# A nanobody against an Entotheonella carrier domain

The surface this nanobody covers, on a carrier domain-containing protein from Entotheonella, is a largely helical patch and an adjoining loop, with exposed hydrophobic side chains flanked by mostly acidic ones.

Target sequence: MSNPFGTPEIKRALWHLIQQRTPSTWQLDELHHGLSLGEDGGLGLDSVAMVELFVACEDYFGLPFPVKMLEDSPPTVGQLIEHVQHYSSLPVR

Starting nanobody: QVKLEESGGGLVQAGRSLRLSCAASEHFSSFLFMGWFRQAPGKERESVAVIFIETGSTSYADSVKGRFTISRDNAKKTLYLQMNSLKPEDTAVYYCAAKKKYESYRMSWGQGTQVTVSS

In silico complex, binder last:
């Protein structure tokens, strides 16, 4: 079982995708794992912006859309990283 | 595989309205959300409007708020985008998209419908 993306590579790619889609510019070292993607105390994404980010992640990583992350509360950067790492270890469908 | 078929695009003068339709091959209860995306030449595809199926909650890009309305008819399995006060910058191919719930599949996309807004 191999993971083509390590944690630093995933975080760097997310930083690129995020800064194209947030109201504010974020530096890579500001994207700590506890940082929420949502509006309150986080990256400031509303639902349509978060969907757009997840579509971009699906396209970039070649992985399925993170459905669970939209059902309850906005996810964190760390949760998104974990999703990418976990799904990278599964068979391509 | 979900099939989505857009219709209702065309050439329209600025300030006028169009209504886009998207017929789905499945009942909407299979979906977490549906939405409209658009892509202008030379630009990345962007989200326009999203509706979450269970709650009916909607969200819109800032550039279209107050002008565009997403809605649905569950019985006809059809999603709509009412586009009022159209501007030339709304010119794009508009795509219907749907995300199934309970499974980790990619988004399903229609083939798109062209909307061209002339001055």

All structures and outcomes here are computed predictions, untested by experiment. Numbering runs sequentially along each chain, not by an antibody scheme.

In the starting model, CDR1 and CDR2 cover target V48, V51, F65, V67 and L70, while CDR3 reaches target E58 and the loop beyond it. The framework contributes too, enclosing target V55 and forming salt bridges with target R21 and D59. Each step mutates the best design so far, the working design.

## Step 1: Y105L

With Y105L, the binder is expected to bind far less tightly. Y105 in CDR3 rests against target R93, and with leucine there the nanobody cannot be placed reliably. An aromatic face may suit arginine's flat, charged group better than an aliphatic chain does. Tyrosine stays.

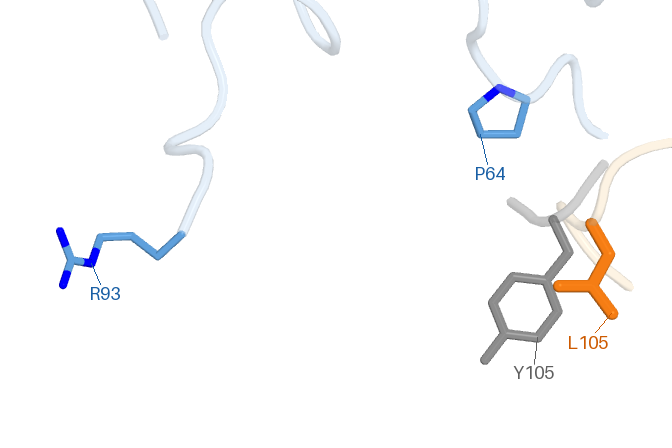
Y105L near target P64 and R93, with the old side chain gray, the new one orange and target residues blue. Only one of the repeated predictions is pictured each time, with dashes for its possible hydrogen bonds; the description keeps to bonds found in a majority of the models.

## Step 2: F52R+Y105D

Here the mutations are F52R+Y105D, and the result is a much looser predicted binder than the working design. Beforehand, F52 in CDR2 touches target L70 and binder Y105 meets target R93; afterwards, no convincing complex forms. Either exchange of a ring for a charge could be responsible, and neither is kept.

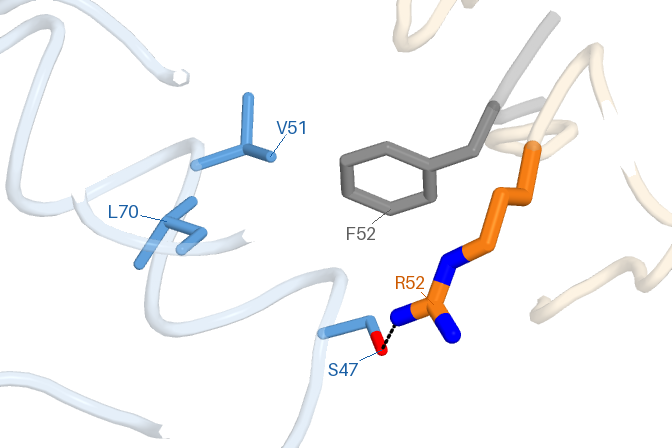
F52R with target S47, V51 and L70.

## Step 3: E103D

Once E103D is in place, the modelled binder holds the target more loosely. E103 in CDR3 only grazes target V67, yet the aspartate variant has no dependable pose. The charge is unchanged, so reach may matter, though so faint a contact explains little. Glutamate stays.

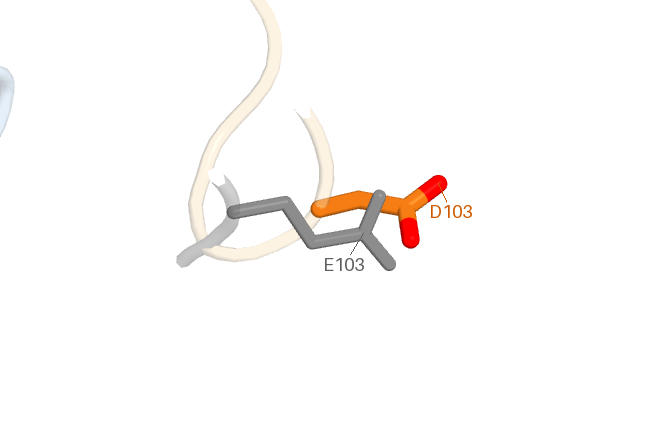
E103D, superimposed on the earlier design's pose.

## Step 4: L32A

If you make L32A, predicted binding stays about where it is. L32 in CDR1 lies against target V67 and L70, and alanine keeps only V67. Meanwhile binder E103 picks up target P66, and binder R106 adds target L63 and P64, which may offset the loss. With no clear gain, leucine remains.

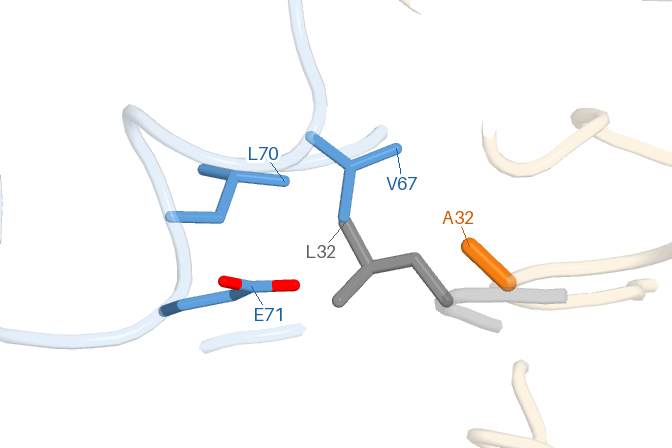
L32A with target V67, L70 and E71.

## Step 5: R106L

With R106L, binding is expected to be much weaker. R106 in CDR3 lies along target E58 and hydrogen-bonds to the backbone of target G62. Leucine offers neither a side-chain donor nor a positive charge for this acidic region, plausibly why the variant finds no clear position. It is set aside.

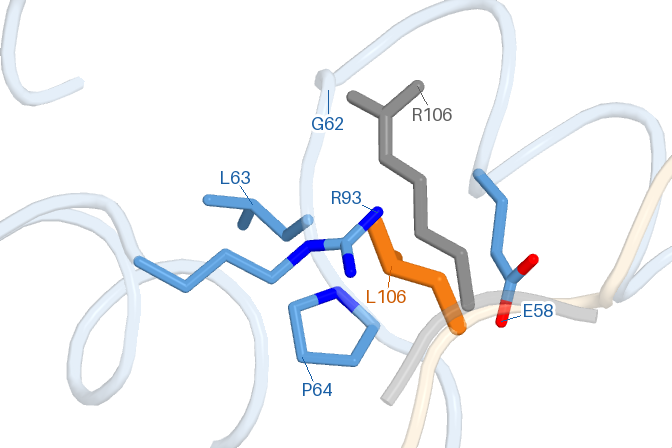
R106L with target E58, G62, L63, P64 and R93.

## Step 6: K99L+Y102I

The variant under test is K99L+Y102I, and it is predicted to be a far looser binder. In CDR3, K99 lies across target F65 and V67, while Y102 just brushes that valine. The variant's placement is uncertain. Lysine has more contact to lose, but the effects cannot be separated, and both mutations are dropped.

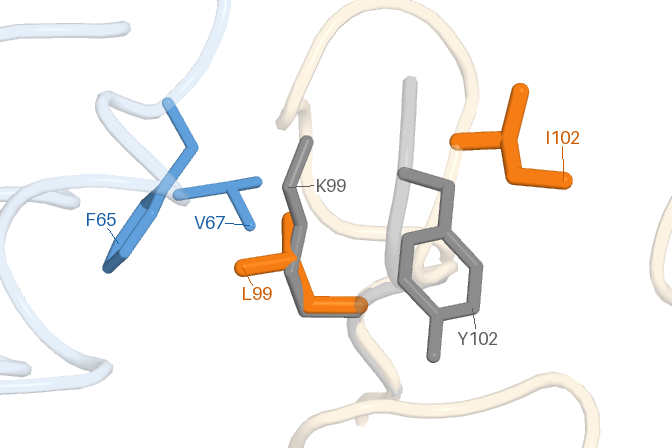
K99L+Y102I, superimposed on the earlier pose, with target F65 and V67.

## Step 7: F33T+V50M

Once it carries F33T+V50M, the binder is computed to bind much more loosely. F33 in CDR1 sits among target V51, F65 and L70, and V50 in CDR2 meets target V48 and V51. No trustworthy pose remains. Threonine may be too small and polar for this greasy patch, or methionine too long; the working design is unchanged.

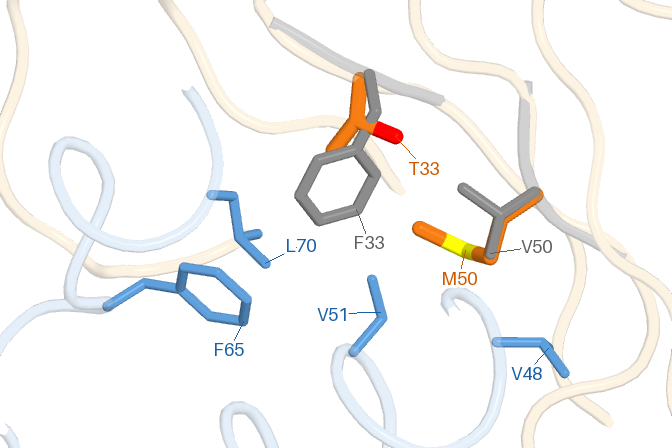
F33T+V50M, superimposed on the earlier pose, with target V48, V51, F65 and L70.

## Step 8: L32F+R106L

If you make L32F+R106L, predicted binding falls sharply. The pair enlarges the side chain facing target V67 and L70 and removes the donor to target G62, leaving the docking unresolved. R106L is already very costly alone, so we learn little about phenylalanine at binder position 32. Neither is retained.

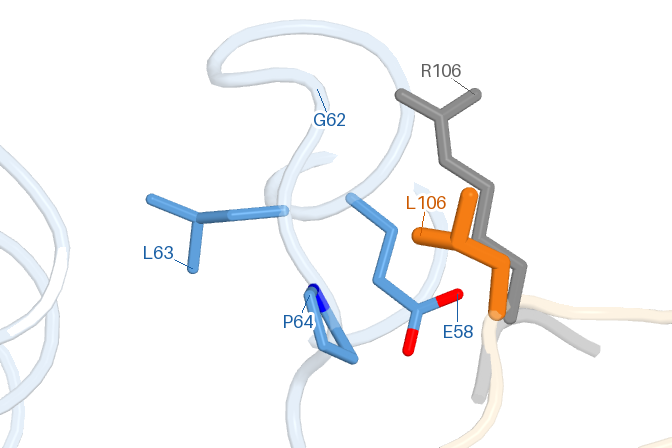
R106L with target E58, G62, L63 and P64.

## Step 9: F52L+S59Y

With F52L+S59Y, the nanobody is expected to hold on far less tightly. In CDR2, F52 contacts target L70, while S59 tucks against target S47 and V48 and hydrogen-bonds to the latter's backbone. The variant gives no reliable complex and is discarded. Tyrosine could crowd the serine's niche, although losing the phenylalanine may also count.

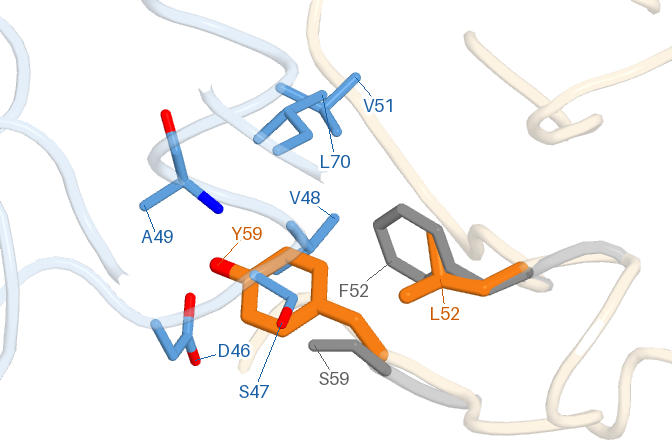
F52L+S59Y, superimposed on the earlier pose, with target residues including S47, V48 and L70.

## Step 10: V50A+S104T

This step evaluates V50A+S104T, which gives a much weaker predicted binder. Binder V50 covers target V48 and V51, whereas S104 in CDR3 hardly reaches target P64. The new contacts cannot be assigned with confidence. Alanine might leave a gap against the valines, but threonine's share is unknown, and neither goes forward.

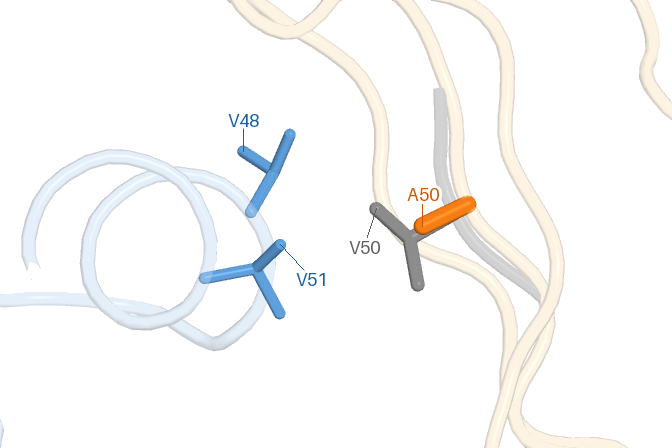
V50A, superimposed on the earlier pose, with target V48 and V51.

## Step 11: F33L+K101R

Once F33L+K101R is introduced, the modelled binder grips the target more tightly. Binder L33 keeps target V51 but gives up the ring's contacts with F65 and L70. In CDR3, K101 skims target V67, and arginine finds no lasting partner. Elsewhere, binder L32 trades target L70 for K68, and binder R106 gains target L63 and a hydrogen bond to the backbone of target E58.

A smaller hydrophobic side chain may let the loops seat better, though neither mutation is tested alone. This becomes the working design.

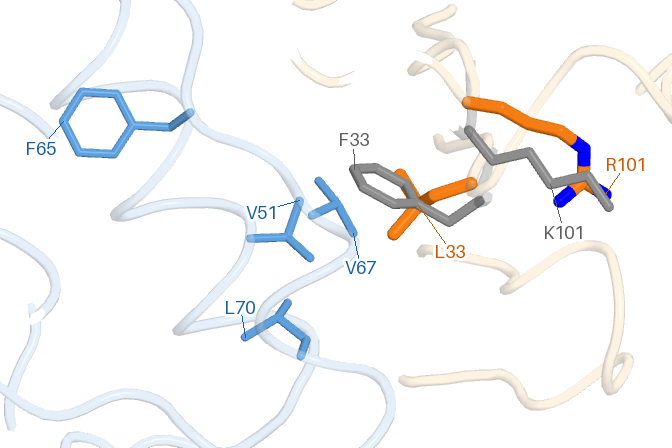
F33L+K101R with target V51, F65, V67 and L70.

## Step 12: L33S

If you now make L33S, computed binding drops steeply. Binder L33 leans on target V51, and with serine no well-defined complex emerges. This single change suggests that the position needs nonpolar bulk, consistent with the earlier threonine variant. Leucine stays.

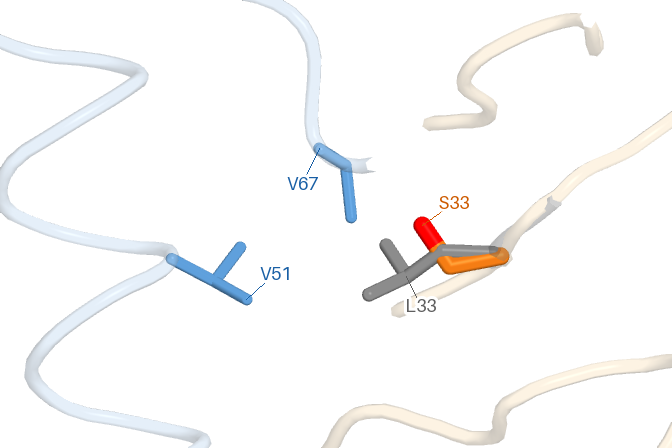
L33S, superimposed on the earlier pose, with target V51 and V67.

## Step 13: Y102D

With Y102D, the binder is expected to bind more tightly. Neither residue at this CDR3 position makes a persistent target contact, so the effect is probably indirect. Its neighbour E103 now hydrogen-bonds to the backbone of target V67 and K68, and binder R106 settles against target G62. Aspartate may favor a loop shape that presents the glutamate to amides at the start of a helical turn, a natural site for a carboxylate. Y102D joins the working design.

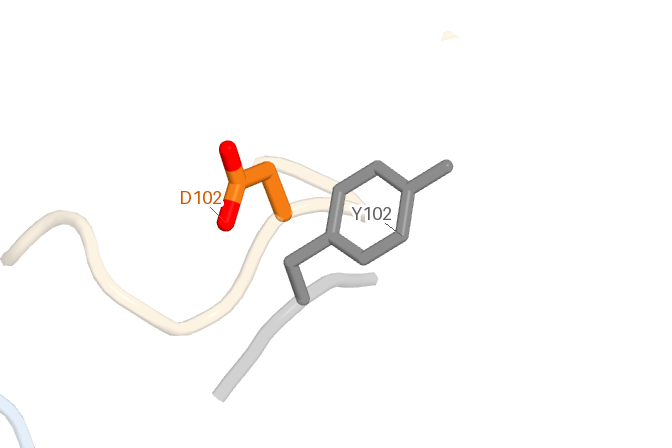
Close-up of Y102D in the binder.

## Step 14: F52S+S104R

Next comes F52S+S104R, a far looser predicted binder than the working design. Binder F52 by now rests on target S47, and binder S104 remains at the fringe of target P64. The variant cannot be docked convincingly, perhaps because the ring is lost or because arginine disturbs CDR3. Both mutations are left behind.

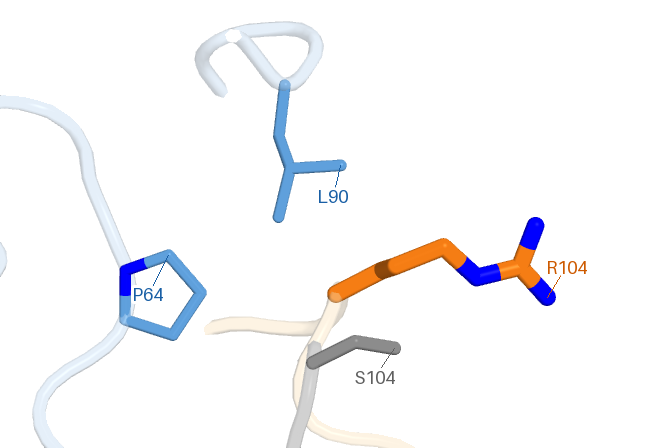
S104R with target P64 and L90.

## Step 15: L33M+S104T

Once L33M+S104T is made, the binder is predicted to bind more loosely. In the working design L33 touches target V51 and V67, but methionine keeps only V51. Binder T104, like serine, scarcely meets target P64. Binder F52 also loses its packing against target S47, as does binder S59 against target V48. Branched leucine may fit better than flexible methionine, although threonine could contribute. The pair is not kept.

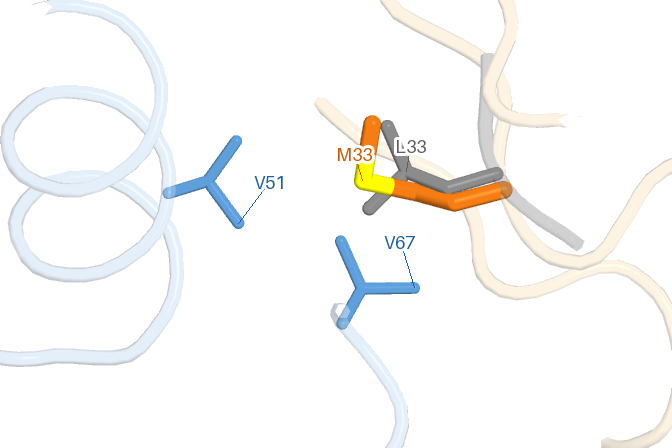
L33M with target V51 and V67.

## Step 16: S59K+E103P

If you make S59K+E103P, predicted binding goes down a long way. Binder K59 still touches target S47 but loses serine's packing and hydrogen bond with target V48. Binder P103 stays against target P66 and gains a backbone hydrogen bond to target Y87, but glutamate's bonds to target V67 and K68 disappear.

Binder S47 also loses its side-chain hydrogen bonds to target V48 and E52, binder V50 leaves target V48, and binder E54 approaches the like-charged target E71. The lost hydrogen bonds probably matter, though the cost cannot be divided between the mutations. Neither is kept.

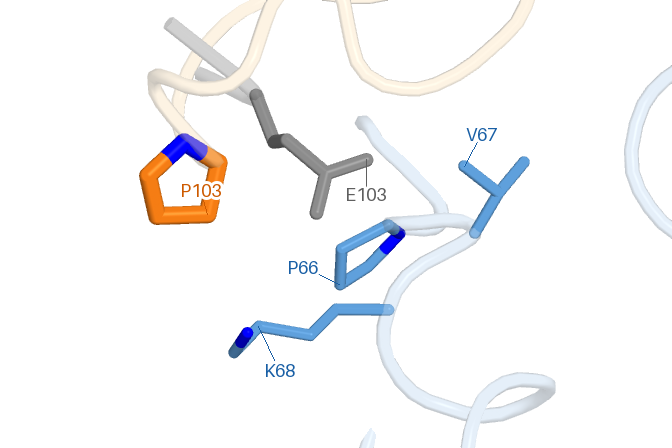
E103P with target P66, V67 and K68.

## The final design: F33L+K101R+Y102D

The best design overall carries F33L+K101R+Y102D. It is predicted to bind far better than the starting nanobody, with moderate confidence in the modelled interface.

Final sequence: QVKLEESGGGLVQAGRSLRLSCAASEHFSSFLLMGWFRQAPGKERESVAVIFIETGSTSYADSVKGRFTISRDNAKKTLYLQMNSLKPEDTAVYYCAAKKRDESYRMSWGQGTQVTVSS

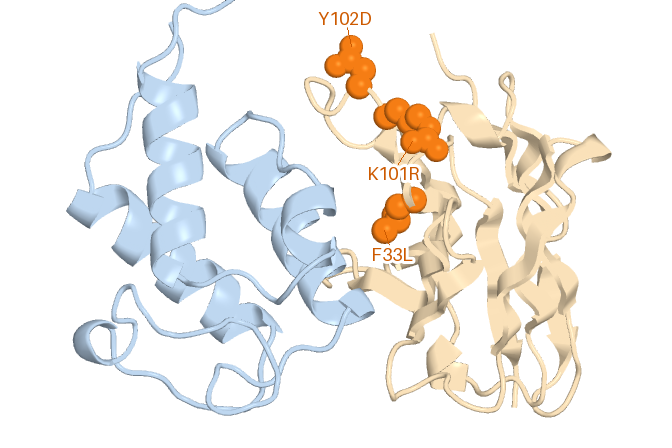
The final complex, with the target pale blue, the binder pale orange and the side chains changed by F33L+K101R+Y102D as orange spheres.

## What this target wants

The predictions favor medium-sized hydrophobic side chains over the target's exposed valines: binder L33 against V51 and V67, and binder V50 against V48 and V51. Around these, they favor side chains that hydrogen-bond to target backbone: binder S59 to V48, binder E103 to V67 and K68, and binder R106 to E58. Binder K99 adds a salt bridge to target E58, and aspartate is preferred to tyrosine at binder position 102, apparently indirectly.

The framework completes the modelled interface, with F37 and W109 on target V55, S47 bonded to target V48 and E52, and E44 and R45 paired with target R21 and D59. These positions are untested, as are the possible repulsions of binder E46 with target E52 and binder D62 with target D46.

Within the binder, position 32 tolerates alanine, but the predictions argue against serine at 33, a shorter acid at 103, and leucine at 105 or 106. More tentatively, since the evidence comes from paired mutations, they favor keeping valine at 50, the aromatic ring at 52 and lysine at 99, and avoiding larger replacements for the serines at 59 and 104.